The target is a type II toxin-antitoxin system HicA family toxin from Methylobacterium: MAAVTPAAAIDRARALLVAEGFVEVGQGTRGESFYFSLPGAEGQLRVANHPRTPRQRLKHPEVVASLVVAEPLSEAALRGRLSATLRDFRARRGQPTMAIKPPRQL

The starting binder is a nanobody (VHH), numbered sequentially along its chain: QVQLQESGGGLVQAGGSLRLSCAASGRISSNYLMGWFRQAPGKEREFVAAIILSNGSTNYADSVKGRFTISRDNAKNTVYLQMNSLKPEDTAVYYCAATDYRLGRRGAGYWGQGTQVTVSS

Computed backbone of the complex, before any changes:
């Protein structure tokens, strides 16, 4: 499978996240980073072409997982990285302190 | 602190319709993202539909597009899932979920207890 540009890979990742129930709730000012929330989850997932700076990490504690695509990727490589990012998101999204806990996954 | 209560589940024949409701109580603001997930026995929970309360923007899983419609009534703090042309593979427990989202801080996430939908042949 041929690799695609970082921008095209990011667009593909955004579509795959929407298919999983994520909703894009923000973008960076330069249109290079995209922020997603998932109903029922604390925290957000970031997709971008560059890593966050220390300042950005402090400013956006709501971001608990980040997919960075800084180089061309094949579809298979993208899906692998996205899967890993989703595992991080599940592990790092906070637990609700409310009366009702999320249902256990089977 | 938000509590979610689903209702409207039941048994229906294939081709039929059901309307699920999710009533939210407690502090609700326009910054909420609400949606539906479902889980069939032996399968992982999957996304069904979501709606942004502030602007009504919606998203659907491919498997339900054209058959299911998510909607909101902000005055009642309620979200609905209209399910048409139901198929046996739609059989699952349906969970309402919500999160308070915004830049600059982590919002809380909430889940309902679930409501059973069974579609018979």
């Amino acid at each position: 499978m041929a690799a695609v540009t970082p921008a095209a890979a990011i667009d593909r990742a955004r579509a795959l996240l929407v298919a999983e129930g994520f909703v894009e709730v923000g973008q960076g000012t330069r249109g290079e980073s995209f922020y997603f929330s998932l109903p029922g989850a604390e925290g957000q997932l970031r997709v971008a072409n560059h890593p966050r700076t220390p300042r950005q990490r402090l400013k956006h504690p709501e971001v608990v997982a980040s997919l960075v695509v800084a180089e061309p990727l094949s579809e298979a490589a993208l899906r692998g990285r996205l899967s890993a990012t989703l595992r991080d998101f599940r592990a790092r999204r906070g637990q609700p302190t409310m009366a009702i806990k999320p249902p256990r996954q089977l | 602190q938000v509590q979610l209560q689903e209702s409207g589940g039941g048994l229906v024949q294939a081709g039929g319709s059901l309307r699920l409701s999710c009533a939210a109580s407690g502090r609700i603001s326009s910054n909420y993202l609400m949606g539906w997930f479902r889980q069939a026995p032996g399968k992982e929970r999957e996304f069904v539909a979501a709606i942004i309360l502030s602007n009504g923007s919606t998203n659907y899983a491919d498997s339900v597009k054209g058959r299911f419609t998510i909607s909101r009534d902000n005055a009642k703090n309620t979200v609905y899932l209209q399910m048409n042309s139901l198929k046996p593979e739609d059989t699952a427990v349906y969970y309402c979920a919500a999160t308070d989202y915004r830049l600059g801080r982590r919002g809380a996430g909430y889940w309902g207890q679930g409501t059973q939908v069974t579609v018979s042949s």

All structures and binding effects described here are computed predictions, and none has been measured.

## Variant 1: G35W and G109Q

The G35W and G109Q variant is predicted to be a much weaker binder than the starting design. Gly35 in CDR1 lies near the target's Pro39, and Gly109 in CDR3 grazes the target's Gly40, Ala41, Glu42 and Pro96. The variant has no reliable placement on the target. Either new side chain may crowd a space that glycine leaves open.

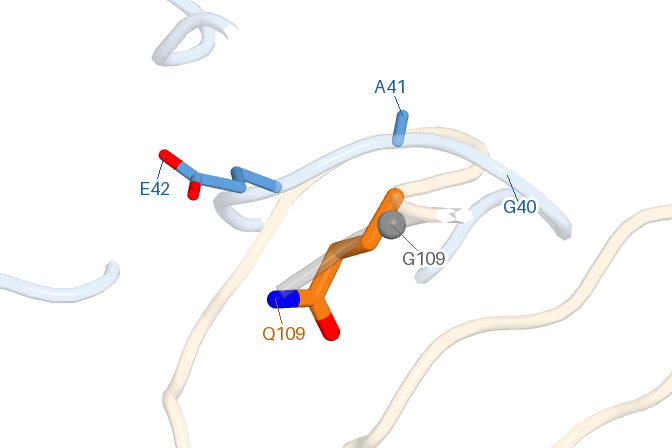
G109Q laid onto the earlier pose, with the old side chain gray, the new one orange, and the target's Gly40, Ala41 and Glu42 blue. These views use one predicted model apiece and draw its polar contacts as dashes; the description keeps to bonds found in a majority of the models.

## Variant 2: Y110E

Y110E makes predicted binding weaker. Tyrosine and glutamate at this CDR3 position both only brush the target's Gly40, so the contacts do not explain the loss.

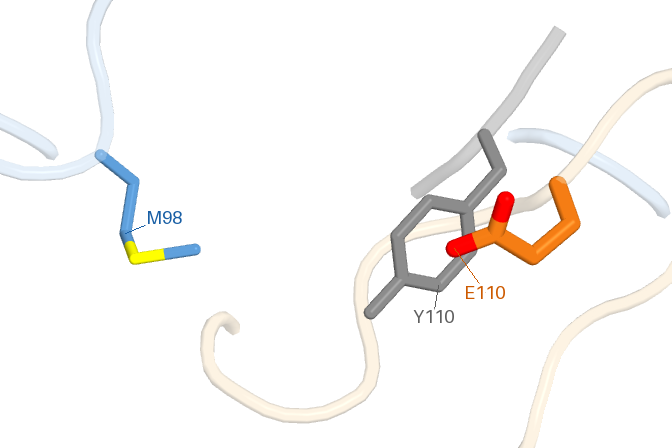
Y110E with the target's Met98.

## Variant 3: G35T and R102L

Under G35T and R102L, predicted affinity goes down sharply. Gly35 sits beside the target's Pro39, while Arg102 in CDR3 lightly touches the target's Gln44 and Glu62. No dependable complex forms in the model. Added bulk near the proline or lost positive charge near the glutamate could be responsible.

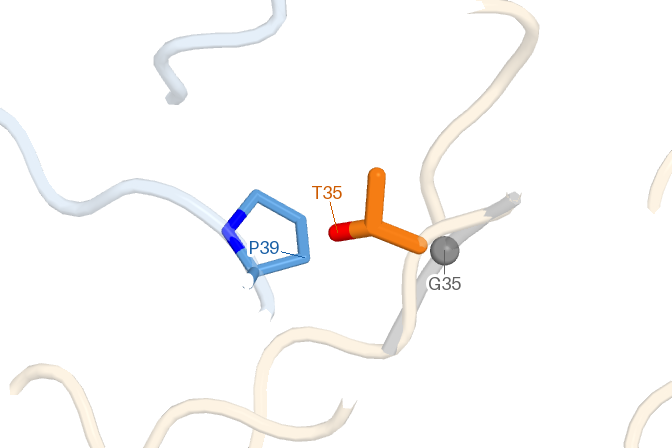
G35T laid onto the earlier pose, with the target's Pro39.

## Variant 4: Y101N and G107A

If Y101N and G107A are made, the binder is expected to bind worse. Asn101 keeps the tyrosine's contact with the target's Val25 and adds a hydrogen bond from its backbone to the target's Gln44. Ala107, like glycine, only skims the target's Glu42 and Gly43. A small polar side chain may cover the valine less well, though neither CDR3 substitution is isolated.

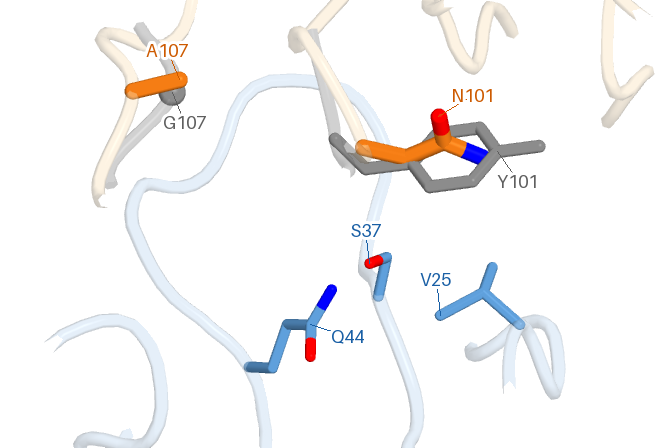
Y101N and G107A with the target's Val25, Ser37 and Gln44.

## Variant 5: I52W and G104I

The I52W and G104I variant is a far weaker binder in the prediction. Ile52 in CDR2 rests against the target's Val23, and the backbone of Gly104 in CDR3 hydrogen-bonds to the target's Glu62. The variant's position on the target is uncertain. Tryptophan may be too large, or isoleucine may disallow a backbone shape that glycine permits.

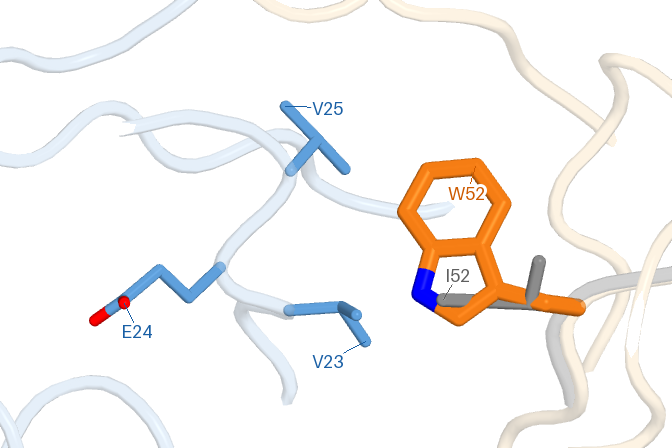
I52W laid onto the earlier pose, with the target's Val23, Glu24 and Val25.

## Variant 6: G35R and G107N

G35R and G107N make predicted binding much weaker. The glycines lie near the target's Pro39 and its Glu42 and Gly43, respectively, and the variant finds no convincing fit. Every replacement of Gly35 has now fared badly, suggesting little room there, but each comes with another substitution.

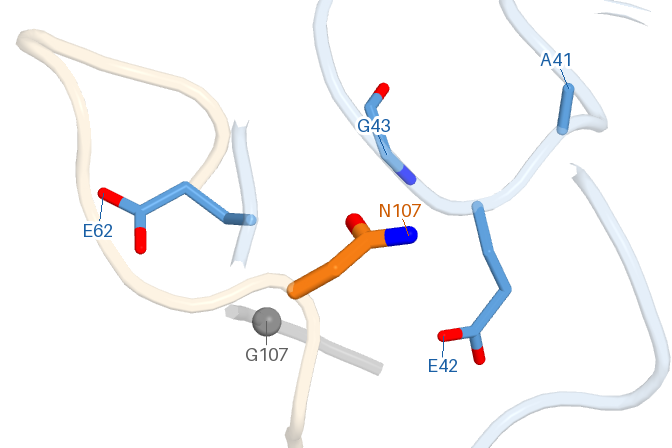
G107N with the target's Ala41, Glu42, Gly43 and Glu62.

## Variant 7: Y101P

Under Y101P, computed affinity falls steeply. Tyr101 lies against the target's Val25, whereas the proline variant cannot be placed reliably. Proline restricts the backbone and has no amide hydrogen to donate, so it may distort CDR3 as well as uncover the valine.

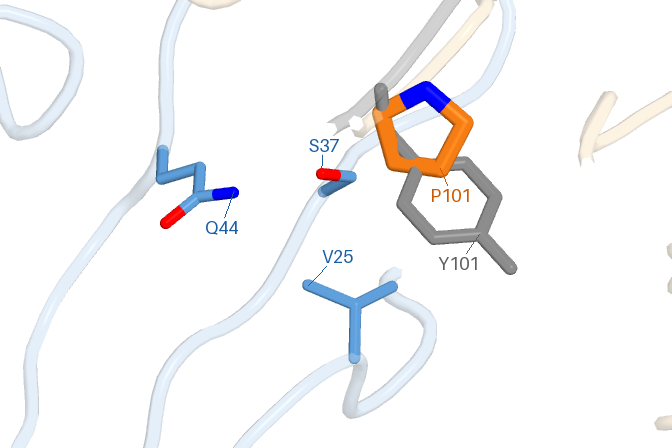
Y101P with the target's Val25, Ser37 and Gln44.

## Variant 8: G107L

With G107L, the binder is expected to bind worse. Glycine hardly reaches the target's Glu42 and Gly43, while leucine presses against both, along with the target's Gln44 and Glu62. More contact need not help: leucine probably shields these polar groups from water without offering hydrogen bonds in return.

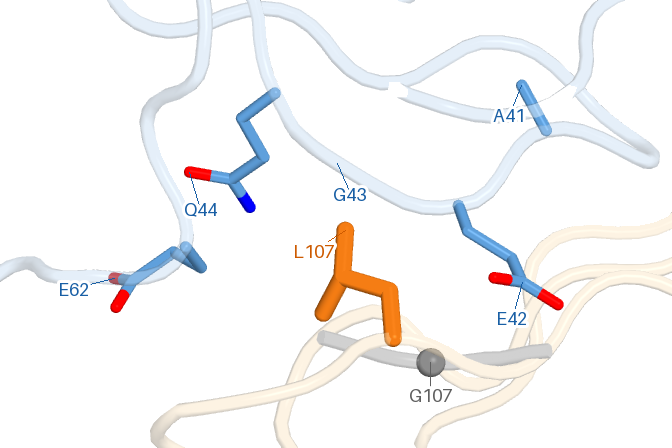
G107L with the target's Ala41, Glu42, Gly43, Gln44 and Glu62.

## Variant 9: T99E and L103S

The T99E and L103S variant is predicted to be a much weaker binder. In CDR3, Thr99 hydrogen-bonds to the backbone of the target's Ala41, and Leu103 just reaches the target's Glu62. The variant has no trustworthy bound arrangement. Glutamate is longer than threonine and lacks its hydroxyl, which may break that bond, although Ser103 could also contribute.

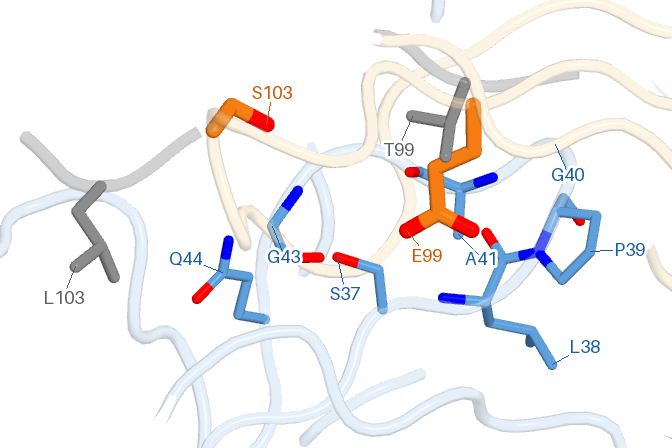
T99E and L103S laid onto the earlier pose, with the target's Ser37 through Ala41, Gly43 and Gln44.

## Variant 10: L33M and A97V

L33M and A97V greatly weaken predicted binding. Leu33 in CDR1 nestles against the target's Val23, Ser37, Leu38 and Pro39, and Ala97 in CDR3 meets the same proline. The model no longer settles on a complex. Both replacements are hydrophobic, so shape is the likelier problem.

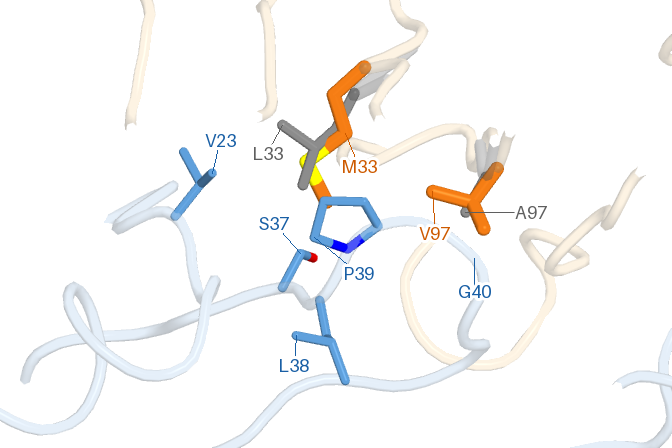
L33M and A97V with the target's Val23 and Ser37 through Gly40.

## Variant 11: L33V and N59G

Under L33V and N59G, predicted affinity drops a long way. The shorter Val33 retains the target's Val23 and Pro39 but loses its Ser37 and Leu38. In CDR2, Asn59 grazes the target's Val18, Phe22 and Val23, and glycine keeps only the first. Either loss could loosen the fit.

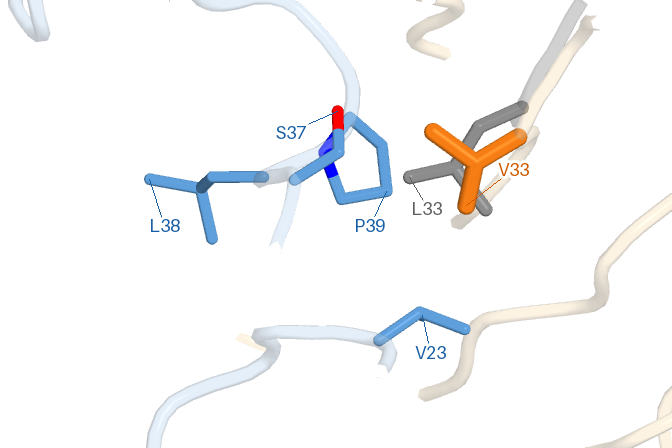
L33V with the target's Val23, Ser37, Leu38 and Pro39.

## Variant 12: T99L

If T99L is made, the binder is expected to bind far worse. Leucine's side chain cannot reproduce threonine's hydrogen bond to the backbone of the target's Ala41, and no reliable complex emerges. This lone substitution suggests that threonine's hydroxyl, its compactness or both matter.

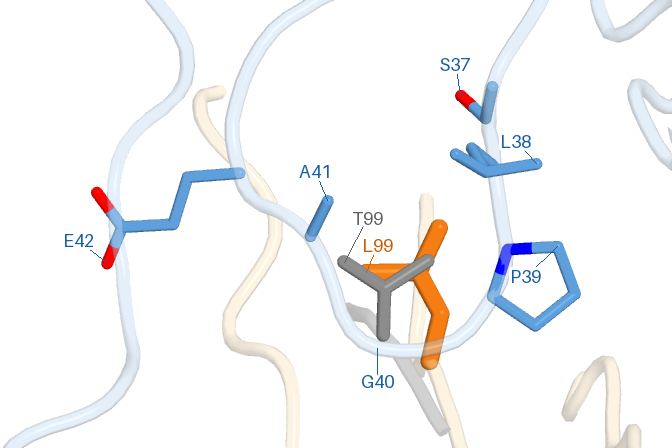
T99L with the target's Ser37 through Glu42.

## Variant 13: Y101M and L103R

The Y101M and L103R variant is predicted to be the stronger binder. Met101 keeps contact with the target's Val25 and adds a backbone hydrogen bond to its Gln44. Where leucine only brushed the target's Glu62, Arg103 forms a salt bridge with it, leans on the target's Tyr35 and His60, and hydrogen-bonds to that histidine. The binder's Asn59 also bonds to the backbone of the target's Val18.

A long cationic side chain plausibly suits this acidic and aromatic patch, but the credit cannot be divided. Both substitutions carry forward into the best design so far.

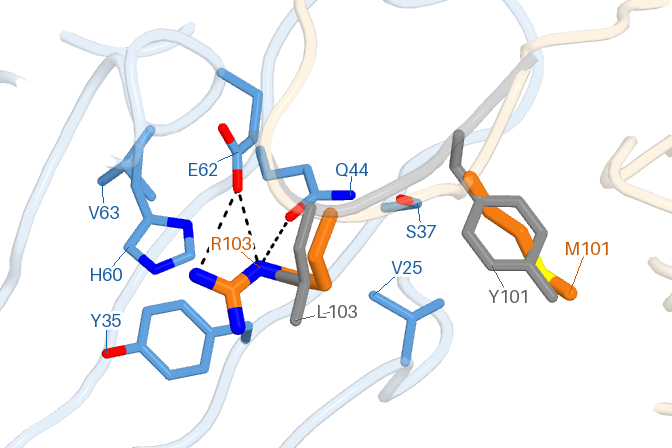
L103R and Y101M with the target's Val25, Tyr35, Ser37, Gln44, His60, Glu62 and Val63.

## Variant 14: T99R

T99R makes predicted binding much weaker than in the best design so far. Thr99 sits against the target's Gly40 and bonds to the backbone of its Ala41, while the arginine variant has no dependable placement. Acidic, hydrophobic and basic replacements have all lost ground, and all are larger than threonine, which points to a tight space.

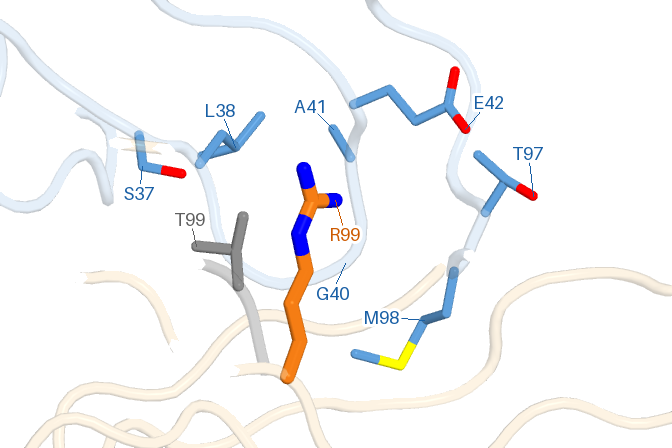
T99R with the target's Ser37, Leu38, Gly40, Ala41, Glu42, Thr97 and Met98.

## Variant 15: M101E and R103S

Under M101E and R103S, computed affinity goes down sharply. Met101 had engaged the target's Val25 and Gln44, and Arg103 its Tyr35, His60 and Glu62, but the variant's placement is unresolved. Glutamate puts charge beside a valine, and serine cannot make the salt bridge. Either could account for the decline.

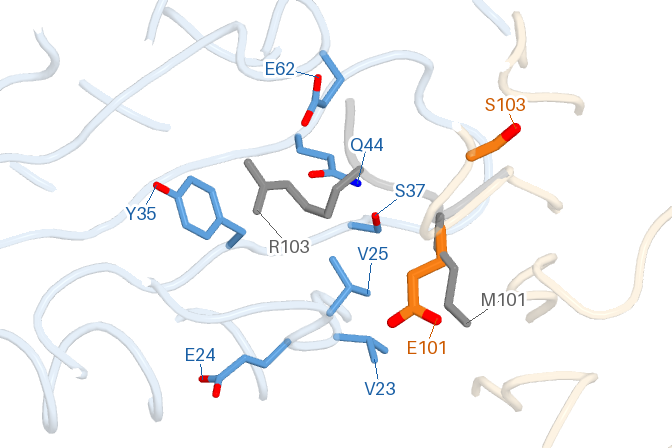
R103S and M101E laid onto the earlier pose, with the target's Val23 through Val25, Tyr35, Ser37, Gln44 and Glu62.

## Variant 16: L33H

With L33H, the binder is expected to bind much worse. Histidine keeps the target's Ser37, Leu38 and Pro39 but loses its Val23, and a new contact between the binder's Thr99 and that proline does not compensate. Considered alongside the methionine and valine variants, this suggests that the patch favors both leucine's shape and its hydrophobicity.

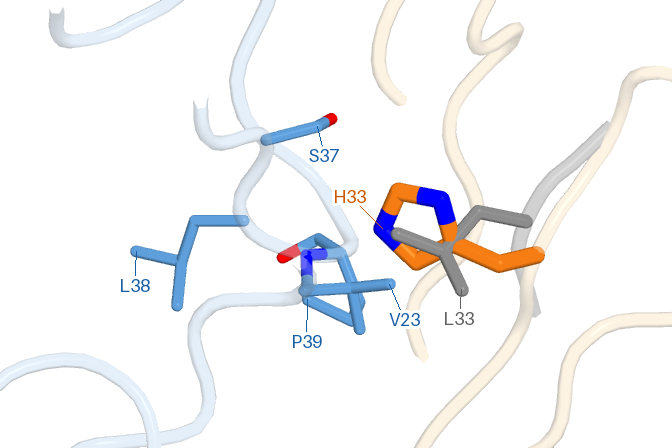
L33H with the target's Val23, Ser37, Leu38 and Pro39.

## Variant 17: I52Y and A108H

The I52Y and A108H variant is the stronger binder in the prediction. Tyr52 lies against the target's Val25, whereas isoleucine met its Val23. In CDR3, Ala108 skimmed the target's Ala41 and Glu42, and His108 skims only the latter.

Elsewhere, the binder's Ala50 gains the target's Pro39, and its Asn59 touches and hydrogen-bonds to the target's Gly21. The binder's Phe37, Phe47 and Ala98 lose contacts with the target's Leu38, Glu20 and Gly40, respectively. Tyrosine's longer reach may help, though its effect is not isolated. Both substitutions are kept.

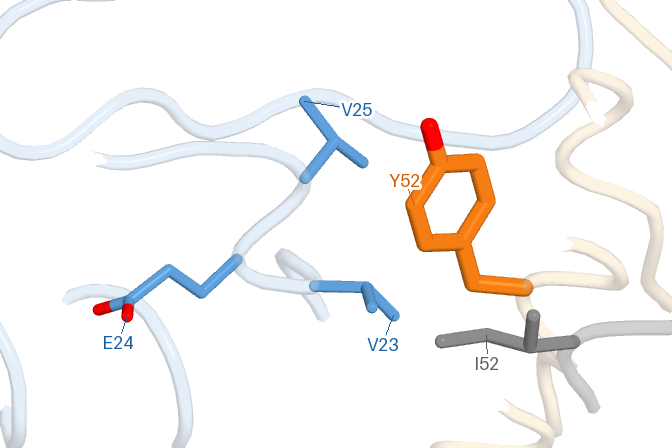
I52Y with the target's Val23, Glu24 and Val25.

## Variant 18: G107N

G107N makes predicted binding stronger. Glycine only grazed the target's Glu42, but asparagine rests against it and hydrogen-bonds to the target's Gln44. The binder's Arg103 regains contact with the target's Tyr35, while its Arg106 gives up interactions with the target's Glu42, Glu62 and Arg92.

An amide can probably satisfy polar neighbors that alanine and leucine cannot. The earlier loss with G107N involved G35R and a different background, so it did not test asparagine alone. G107N carries forward.

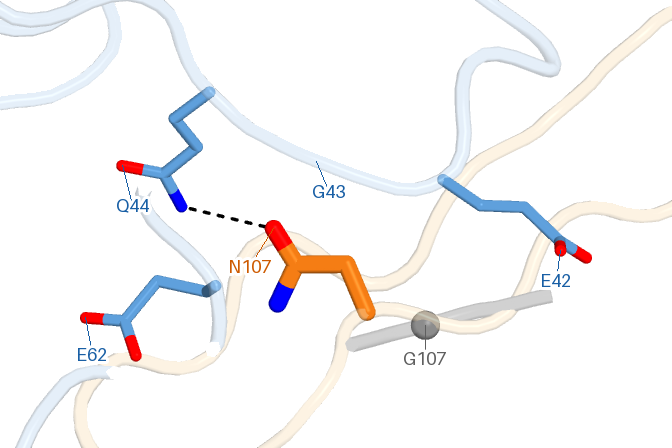
G107N with the target's Glu42, Gly43, Gln44 and Glu62.

## Variant 19: Y52A and N107G

Under Y52A and N107G, predicted affinity falls markedly. In the best design so far, Tyr52 both touches the target's Val25 and hydrogen-bonds to its backbone, while alanine holds no lasting contact. Gly107 forfeits the bond to the target's Gln44 and only brushes its Glu42.

The binder shifts, gaining some framework contacts but losing those of its Phe47, Ala50 and Asn59 with the target's Leu38, Pro39 and Gly21, respectively. Reversing G107N probably explains part of the drop, and losing the tyrosine likely adds to it.

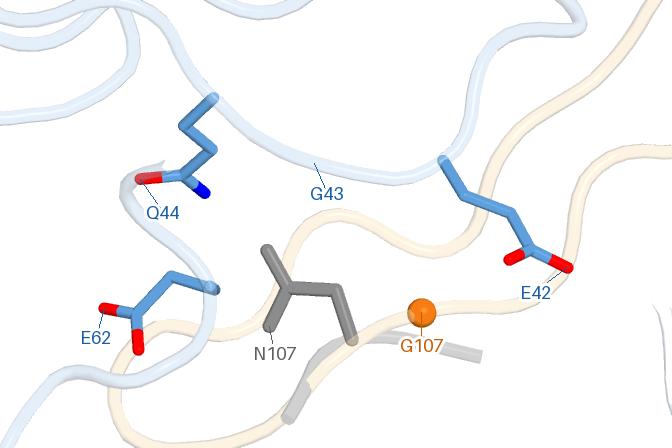
N107G with the target's Glu42, Gly43, Gln44 and Glu62.

## What this target wants from a binder

The best design overall is variant 18, carrying I52Y, Y101M, L103R, G107N and A108H. It is predicted to bind far better than the starting design, with a confidently modelled interface.

Its sequence is: QVQLQESGGGLVQAGGSLRLSCAASGRISSNYLMGWFRQAPGKEREFVAAIYLSNGSTNYADSVKGRFTISRDNAKNTVYLQMNSLKPEDTAVYYCAATDMRRGRRNHGYWGQGTQVTVSS

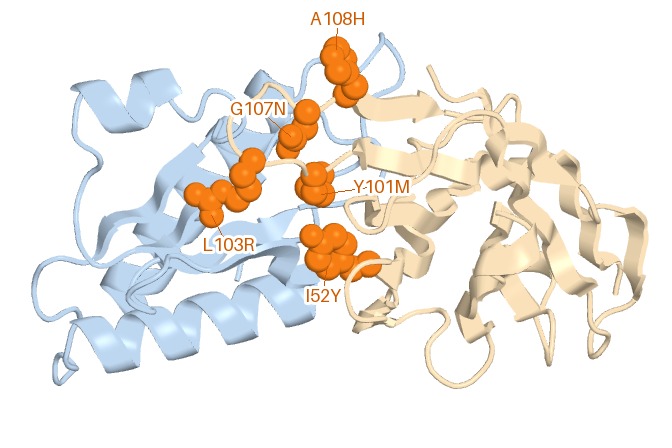
The final complex, with the target pale blue, the binder pale orange, and side chains that differ from the start as orange spheres.

The predictions favor a snug hydrophobic fit around the target's Leu38 and Pro39, supplied by the binder's Leu33, Phe37, Phe47, Ala50 and Ala97. Leu33 also reaches the target's Val23 and Ser37. Around the target's Val25, they favor the binder's Tyr52, with both a ring and a hydroxyl, and the flexible, nonpolar Met101.

At polar sites, they favor well-placed hydrogen bonds. The binder's Thr99 binds the backbone of the target's Gly40 and Ala41, Asn59 the backbone of its Val18, Gly21 and Phe22, and Asn107 its Gln44. The backbones of the binder's Gly104 and Arg105 engage the target's Glu62. The binder's Arg103 lies against the target's Tyr35, although its earlier salt bridge is absent from the final model.

On the binder, the predictions argue against larger residues at 99, histidine at 33, proline at 101, leucine at 107 and glutamate at 110. Replacing Gly35, Ala97 or Gly104 also looks risky, though that evidence comes only from paired substitutions.